# Side-chain swaps in an antibody Fv against a Vgr OB-fold domain

The site on this target, a Gp5/type VI secretion system Vgr OB-fold domain-containing protein from Microbacterium, mixes nonpolar side chains with acidic, basic and hydroxyl groups across strands and loops. A binder has to cover the nonpolar surface while giving partners to the polar groups it shields from water. All structures and outcomes here are computed predictions, and no binding has been measured.

Target sequence: MPLHRATVLDSADPLGLGRLSVDVPSVGVASIWALPVIPFGARRHRPPEPGTAVWIEFEEGDLSRPVVLGTIPTPE

Starting Fv: VH: QVQLQQSGTELMRPGASVKISCKAFGYNVTDSAMNWMKQRPGQGLDWIGYILYENDKTTNNRKFKGKATLTVDRSSSTAYMELSSLTSEDSAVYYCARMLLSRVYFDYWGQGTLVTVSA VL: DIVLTQSPTYLAVSLGQRATISCRASESASSGSANYLHWYQQKPGQPPKLLIYRASNLESGIPARFSGSGSRTDFTLTINPVETDDVATYYCQQVRSQPFTFGSGTKLEIK

The predicted pose of the binder on its target:
């Protein structure tokens, strides 16, 4: 199951589904809306800013089904 | 090969209801929405709304609230739009268009269904 | 509702020249780093056909002589060079905010 690095473009989901728009250069897919994983018991928090690096996967390898797994942390 | 095939021309009387179909071919509909548009002769396009195949969630333009009812049949990959209480203002060509949920644009359109409402 | 105003309404261009169509939004059609403005071509008796998505991305199978640019409230569709097959009506569409809306259209003719 390959992970892909992606960059957040926007969080204002026009369909109101709580998704993030991302660019995924490793597979040549731009500006796709991906559903984030929310850990059990997680509090609602601010969406990541545009430019945030994230990890994504595709459900069953389907490029139309991206899922955001979390942010790629940056060292301080 | 992605294709959307709409039902044929409808000749209707005022006050009646009509149900238009849009059958999808060549892709898995579960990760998509079906949008509907109205275009009166020689005029622009009005967005009516969409329906999600996965959970039947609909969103309608308030301009068409109470006029248009959107449904889907996942087993036949067919979307439907019912127009109620028809008037001459409802005479138009109606289009269905696919929207993949991961992408918010209308990449494939049906051929259109002409609805004519006359006395 | 976001109103999209296209100009010009009618455009006559010589074969081989550049056509430029403007779409102005009453509110921003952009958010974050993304544009939510699309362009469609419609020929008589046919459904609209997607040309450009998210302001500047060329849809698969569309000739490279079509291009799009702009952000926020000002967007442009460019056809260069114009060919006879390009005679059609062109619509912009925003999907930034519901209800999704279309521009009033620009009819392109060859002079």
């Amino acid at each position: 199951m390959p992970l892909h690095r992606a960059t957040v473009l926007d969080s204002a989901d026009p369909l109101g589904l709580g998704r993030l728009s991302v660019d995924v250069p490793s597979v040549g897919v731009a500006s796709i809306w991906a559903l984030p994983v929310i850990p059990f018991g997680a509090r609602r928090h601010r969406p990541p800013e545009p430019g945030t690096a994230v990890w994504i996967e595709f459900e069953e390898g389907d490029l139309s089904r991206p899922v955001v797994l979390g942010t790629i942390p940056t060292p301080e | 090969q992605v294709q959307l095939q709409q039902s044929g021309t409808e000749l209707m009387r005022p006050g009646a209801s009509v149900k238009i179909s849009c059958k999808a071919f060549g892709y898995n509909v579960t990760d998509s929405a079906m949008n509907w548009m109205k275009q009166r002769p020689g005029q622009g396009l009005d967005w009516i709304g969409y329906i999600l195949y996965e959970n039947d969630k609909t969103t309608n333009n308030r301009k068409f609230k109470g006029k248009a009812t959107l449904t889907v049949d996942r087993s036949s990959s067919t979307a439907y739009m019912e127009l109620s209480s028809l008037t001459s203002e409802d005479s138009a060509v109606y289009y269905c268009a696919r929207m993949l949920l991961s992408r918010v644009y209308f990449d494939y359109w049906g051929q259109g269904t002409l609805v004519t409402v006359s006395a | 509702d976001i109103v999209l105003t296209q100009s010009p309404t009618y455009l006559a261009v010589s074969l081989g020249q550049r056509a430029t169509i403007s779409c102005r939004a009453s509110e921003s059609a952009s958010s974050g780093s993304a544009n939510y403005l699309h362009w469609y071509q419609q020929k008589p008796g046919q459904p609209p056909k997607l040309l450009i998505y998210r302001a500047s991305n060329l849809e698969s199978g569309i000739p490279a002589r079509f291009s799009g640019s702009g952000s926020r409230t000002d967007f442009t569709l460019t056809i260069n060079p114009v060919e006879t097959d390009d005679v059609a009506t062109y619509y912009c569409q925003q999907v930034r905010s519901q209800p999704f809306t279309f521009g009033s259209g620009t009819k392109l003719e060859i002079k």

Heavy-chain and light-chain residues carry the prefixes H: and L:, and target residues have none. Numbering is sequential along each chain and follows no antibody scheme. Each variant is compared with the parent sequence, the best design up to that point.

In the starting model, CDR-H3 reaches P14, L15, R19, W33 and P66, while CDR-L1 lies along L9, D10, P14 and W33. CDR-H1 sits beside the oppositely charged D62 and R65.

## 1. Positions H:31, L:36 and L:95

The first variant combines D to K at position H:31, Y to W at L:36 and V to L at L:95, and is predicted to impair binding. In CDR-H1, lysine relieves the like-charge pairing with D62 but gives up the salt bridge to R65, against which it now simply rests. In CDR-L1, tryptophan keeps the hydrogen bond to D10 and the contact with W33, but moves off P14 toward S21 and S31. Position L:95 in CDR-L3 only grazes P14 either way. The lost salt bridge and the shifted ring are both plausible costs, and the parent sequence stays.

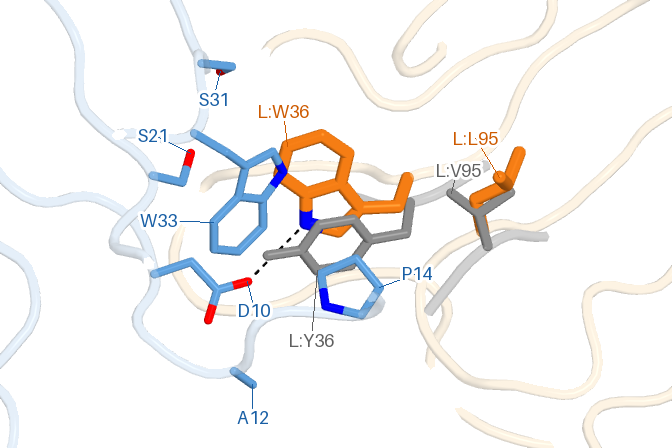
Y to W at L:36 and V to L at L:95 near D10, P14, S21, S31 and W33, with old side chains gray, new ones orange and target residues blue. Dashes in these pictures mark polar contacts in a single prediction; the description keeps to bonds found in a majority of the models.

## 2. Position L:34

With A to F at position L:34, the Fv is less likely to bind, by the model. This CDR-L1 alanine only brushes L9 and D10, whereas phenylalanine lies against D10, S21, S31 and W33, and L:Y36 gains a hydrogen bond to the A12 backbone. The extra contact does not pay, perhaps because the ring covers polar groups to which it cannot hydrogen-bond. Alanine is retained.

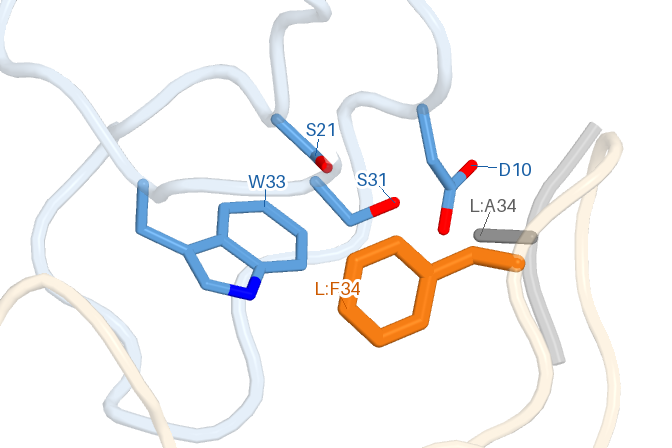
A to F at L:34, with D10, S21, S31 and W33.

## 3. Positions H:31, H:50 and L:36

Swapping D to Q at position H:31, Y to W at H:50 and Y to G at L:36 is expected to hurt. Neutral glutamine touches R65 without forming a salt bridge, and tryptophan in CDR-H2 covers L15 as tyrosine does. Glycine has no side chain with which to reach D10, P14 or W33. Losing that ring and its hydroxyl is a likely cost, although no swap is isolated, and all are dropped.

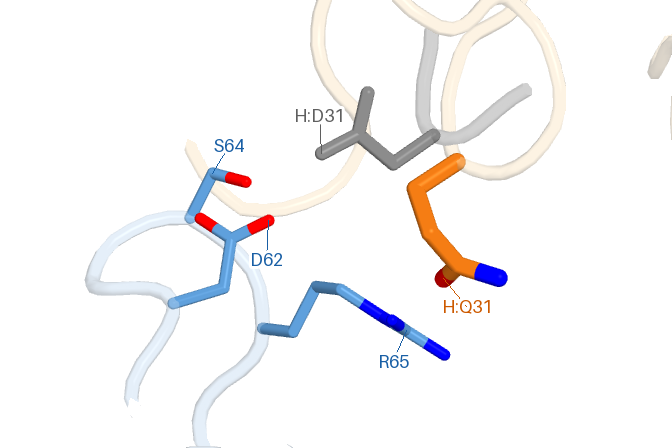
D to Q at H:31, with D62, S64 and R65.

## 4. Position H:103

R to Q at position H:103 leaves predicted binding about the same. The CDR-H3 arginine skims V29 and I32, and glutamine skims only I32. The charge appears to contribute little in this pose, and the parent sequence is unchanged.

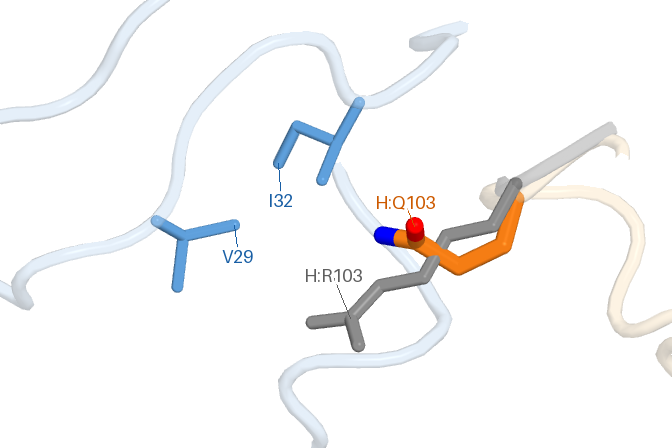
R to Q at H:103, with V29 and I32.

## 5. Position L:95

V to I at position L:95 is expected neither to help nor to hurt. The added carbon turns a glancing contact with P14 into closer nonpolar packing, apparently too small a gain to matter. Valine remains in place.

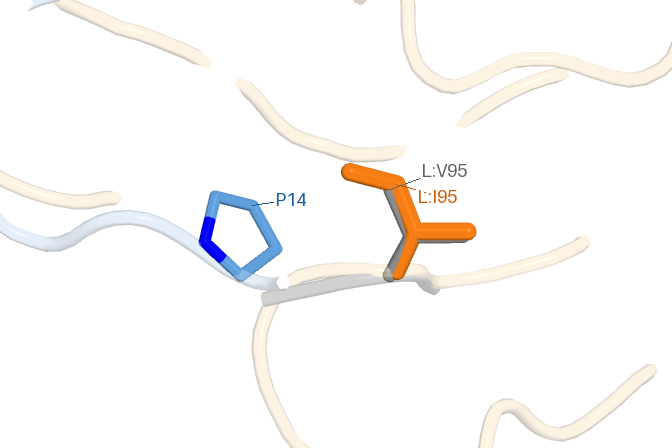
V to I at L:95, with P14.

## 6. Positions H:102, L:31 and L:36

Together, S to D at position H:102, S to H at L:31 and Y to L at L:36 are predicted to impair binding severely. The model cannot place this variant reliably, so only the old contacts offer clues. H:S102 pairs its backbone with W33 and lies against P66, a nonpolar neighbor that may suit a carboxylate poorly. L:S31 and L:Y36 both hydrogen-bond to D10, which leucine cannot do and the bulkier histidine may not. None of the swaps is kept.

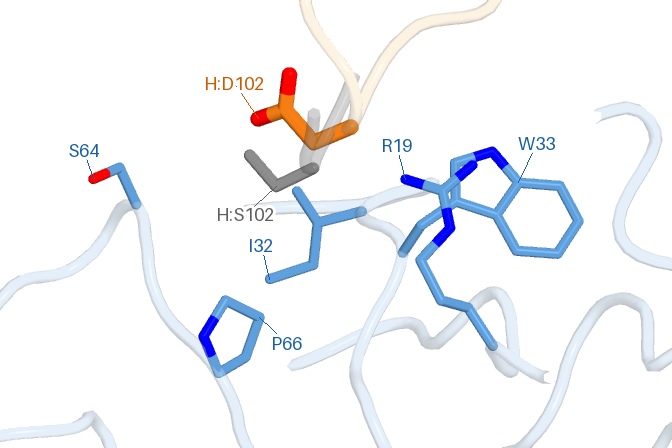
S to D at H:102, with R19, I32, W33, S64 and P66.

## 7. Position H:28

After N to G at position H:28, the Fv is about as likely to bind, by the model. Neither residue makes a lasting contact from this part of CDR-H1, which fits the neutral result. Asparagine stays.

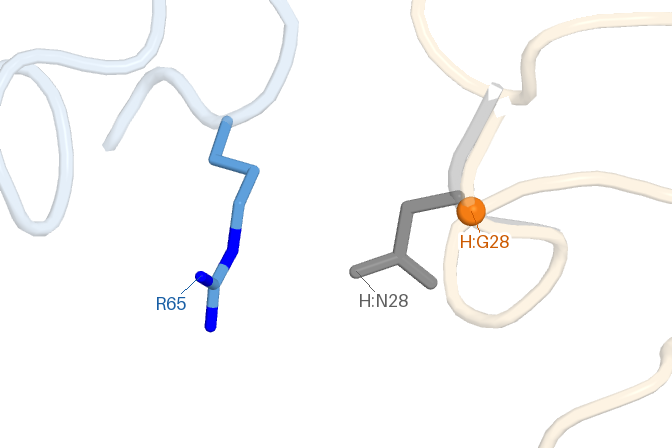
N to G at H:28, with R65.

## 8. Positions L:32 and L:33

G to N at position L:32 together with S to L at L:33 is predicted to improve binding. In the parent sequence, L:G32 grazes L9, D10 and P50, while L:S33 rests on L9 and pairs with its backbone. Neither new residue holds a steady contact, and L:S31 loses its hydrogen bond to D10. The contacts therefore do not explain the gain. This variant becomes the parent sequence.

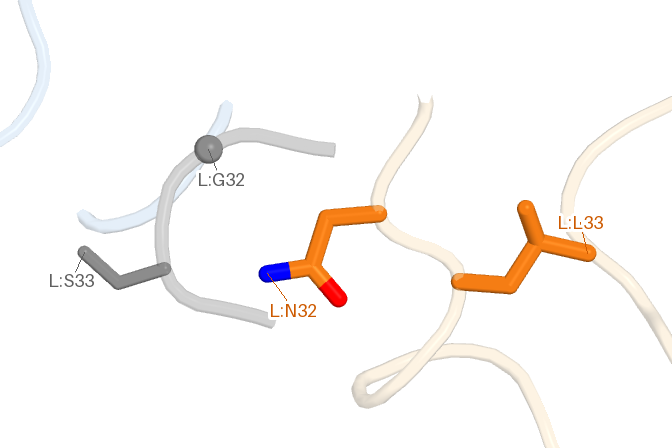
G to N at L:32 and S to L at L:33, with the old binder laid onto the new pose and no target residue close enough to draw.

## 9. Positions H:50 and L:96

A variant with Y to L at position H:50 and R to Y at L:96 is less likely to bind, by the model. Leucine keeps only a slight hold on L15, which the tyrosine ring covers. In CDR-L3, the new tyrosine settles against A12, replacing an arginine that lightly touches D10, A12 and P14. L:Y36 and L:R54 gain hydrogen bonds, but H:S102 leaves P66. Poorer cover of L15 or loss of positive charge near D10 could be responsible, and both swaps are discarded.

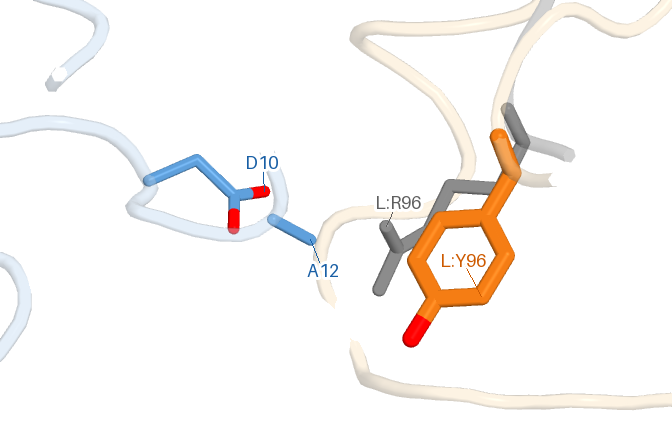
R to Y at L:96, with D10 and A12.

## 10. Positions H:104 and L:36

V to E at position H:104 with Y to F at L:36 is expected to hurt badly. No dependable pose emerges. Glutamate puts a long, charged side chain where the CDR-H3 valine meets L15 and W33, and phenylalanine lacks the hydroxyl that bonds to D10. Either change could unsettle the interface, and the parent sequence stands.

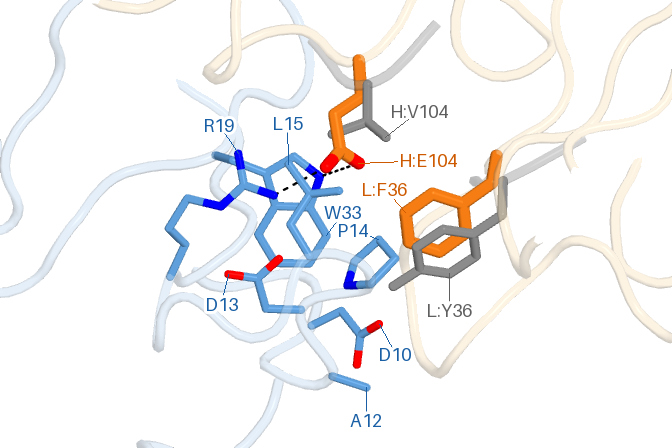
V to E at H:104 and Y to F at L:36, with D10, P14, L15, R19 and W33.

## 11. Position H:102

On its own, S to I at position H:102 is expected to help. Isoleucine keeps the backbone pairing with W33 and the contact with P66, and extends to I32 and S64. A branched hydrocarbon probably fills this largely nonpolar patch better than a small hydroxyl side chain does. Elsewhere, H:D31 gains a hydrogen bond to S64 and L:Y36 closes in on D10. The swap enters the parent sequence.

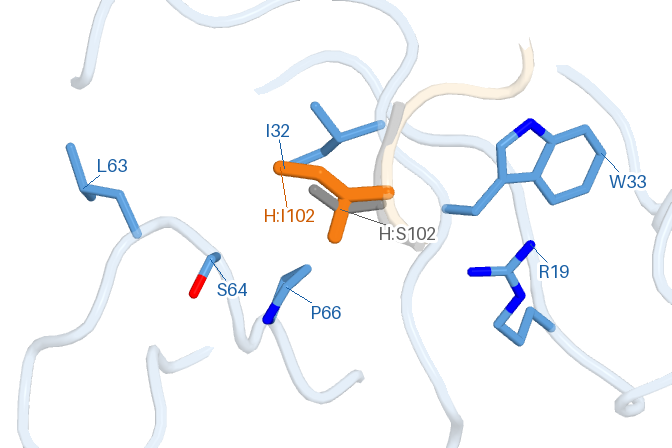
S to I at H:102, with R19, I32, W33, L63, S64 and P66.

## 12. Positions H:102, L:36 and L:100

With I to P at position H:102, Y to K at L:36 and F to V at L:100, the Fv is far less likely to bind, by the model. Its placement is uncertain. Proline has no backbone NH and may disrupt the pairing with W33. Lysine removes the ring that meets P14 and W33, and valine shrinks the CDR-L3 side chain that covers P14. Their separate effects are unknown, and none is carried forward.

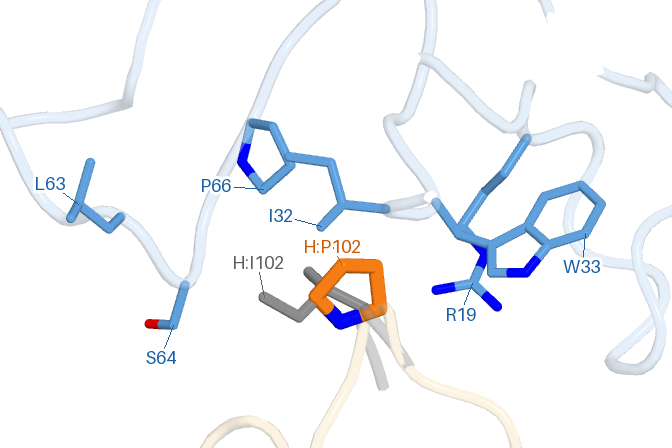
I to P at H:102, with the variant laid onto the earlier design's pose near I32, W33, S64 and P66.

## 13. Positions H:30, H:31 and L:95

Predicted binding changes little with T to S at position H:30, D to P at H:31 and V to T at L:95. Positions H:30 and L:95 remain marginal to R65 and P14, respectively. Proline rests on S64, giving up the hydrogen bond there and the salt bridge to R65, and L:Y36 eases away from D10. The salt bridge thus seems dispensable here, possibly because the repulsion from D62 goes with it. The parent sequence is retained.

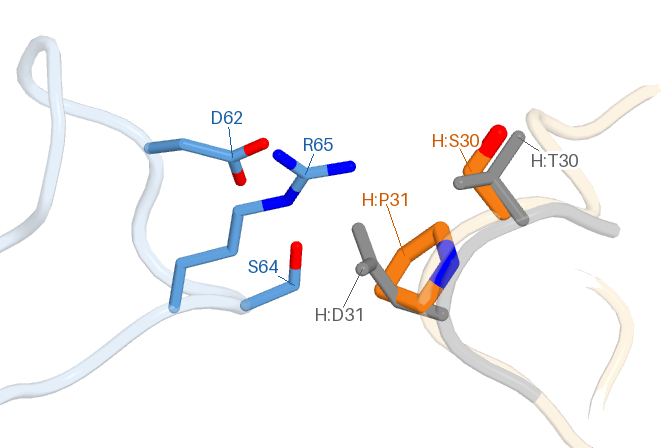
D to P at H:31 and T to S at H:30, with D62, S64 and R65.

## 14. Positions H:50, L:36 and L:100

The combination of Y to R at position H:50, Y to F at L:36 and F to Y at L:100 is predicted to impair binding greatly. The model finds no trustworthy arrangement. Arginine brings charge to the position covering L15, and L:100 gains a hydroxyl beside nonpolar P14. Phenylalanine at L:36 cannot make the tyrosine's side-chain hydrogen bonds. That swap also occurs in variant 10, making it a suspect without isolating it. The variant is set aside.

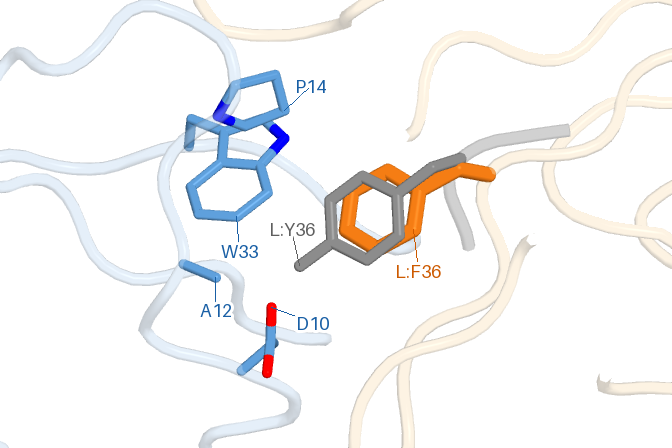
Y to F at L:36, with D10, A12, P14 and W33.

## 15. Positions H:104, L:32 and L:95

Swapping V to D at position H:104, N to G at L:32 and V to I at L:95 is predicted to improve binding. Aspartate trades valine's contact with P14 for packing and a hydrogen bond with W33, plausibly at the indole NH. With glycine back, L:S31 bonds to D10 again, and L:L33 lies on L9 and pairs with its backbone. Isoleucine only grazes P14. The bond from H:D31 to S64 and the contact of L:Y36 with P14 are lost.

The gain may come from the aspartate, the reseated CDR-L1 or both, since the L:95 swap alone is neutral in variant 5. The result also shows that charge at H:104 need not explain variant 10, where the acid is longer and L:Y36 is replaced. All three swaps are kept.

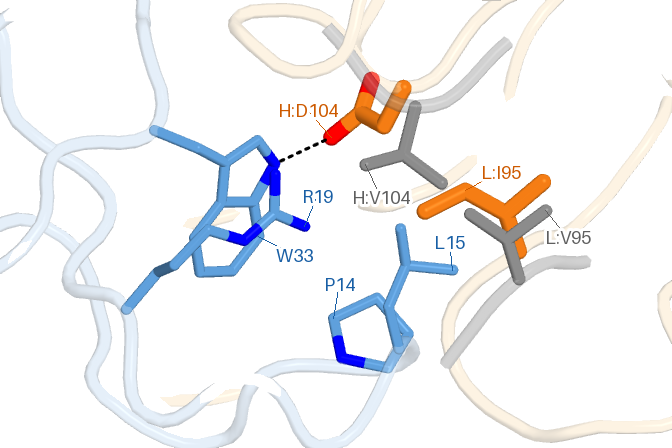
V to D at H:104 and V to I at L:95, with P14, L15, R19 and W33.

## The final design and what the target favors

Variant 15 is the best design overall, with a confidently modelled interface, and is far more likely to bind than the starting Fv, by the model. It differs from the start by S to I at H:102, V to D at H:104, S to L at L:33 and V to I at L:95.

Final Fv: VH: QVQLQQSGTELMRPGASVKISCKAFGYNVTDSAMNWMKQRPGQGLDWIGYILYENDKTTNNRKFKGKATLTVDRSSSTAYMELSSLTSEDSAVYYCARMLLIRDYFDYWGQGTLVTVSA VL: DIVLTQSPTYLAVSLGQRATISCRASESASSGLANYLHWYQQKPGQPPKLLIYRASNLESGIPARFSGSGSRTDFTLTINPVETDDVATYYCQQIRSQPFTFGSGTKLEIK

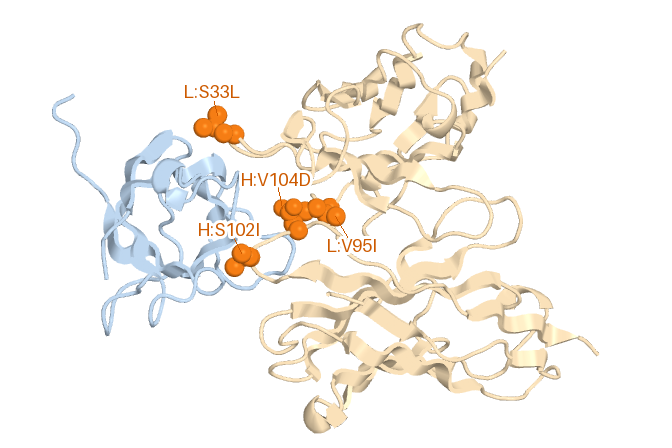
The whole final complex, with the target pale blue, the binder pale orange and side chains that differ from the start as orange spheres.

The predictions favor an interface carried by CDR-H3 and CDR-L1. The clearest preference is for a branched nonpolar side chain at H:102, covering I32 and P66 while its backbone pairs with W33. A short acceptor at H:104 suits W33, and glycine at L:32 with leucine at L:33 suits the strand at L9, although these are supported only in combination. D10 takes hydrogen bonds from the hydroxyls of L:S31 and L:Y36, while the rings of H:Y50 and L:F100 cover L15 and P14.

The predictions argue against replacing L:Y36, since every variant that does so fares worse, though always with other swaps present. They also disfavor phenylalanine at L:34 and, less conclusively, aspartate or proline at H:102 and nonaromatic residues at H:50. Positions H:28, H:103 and L:95 appear tolerant, and extra contact alone does not ensure better predicted binding.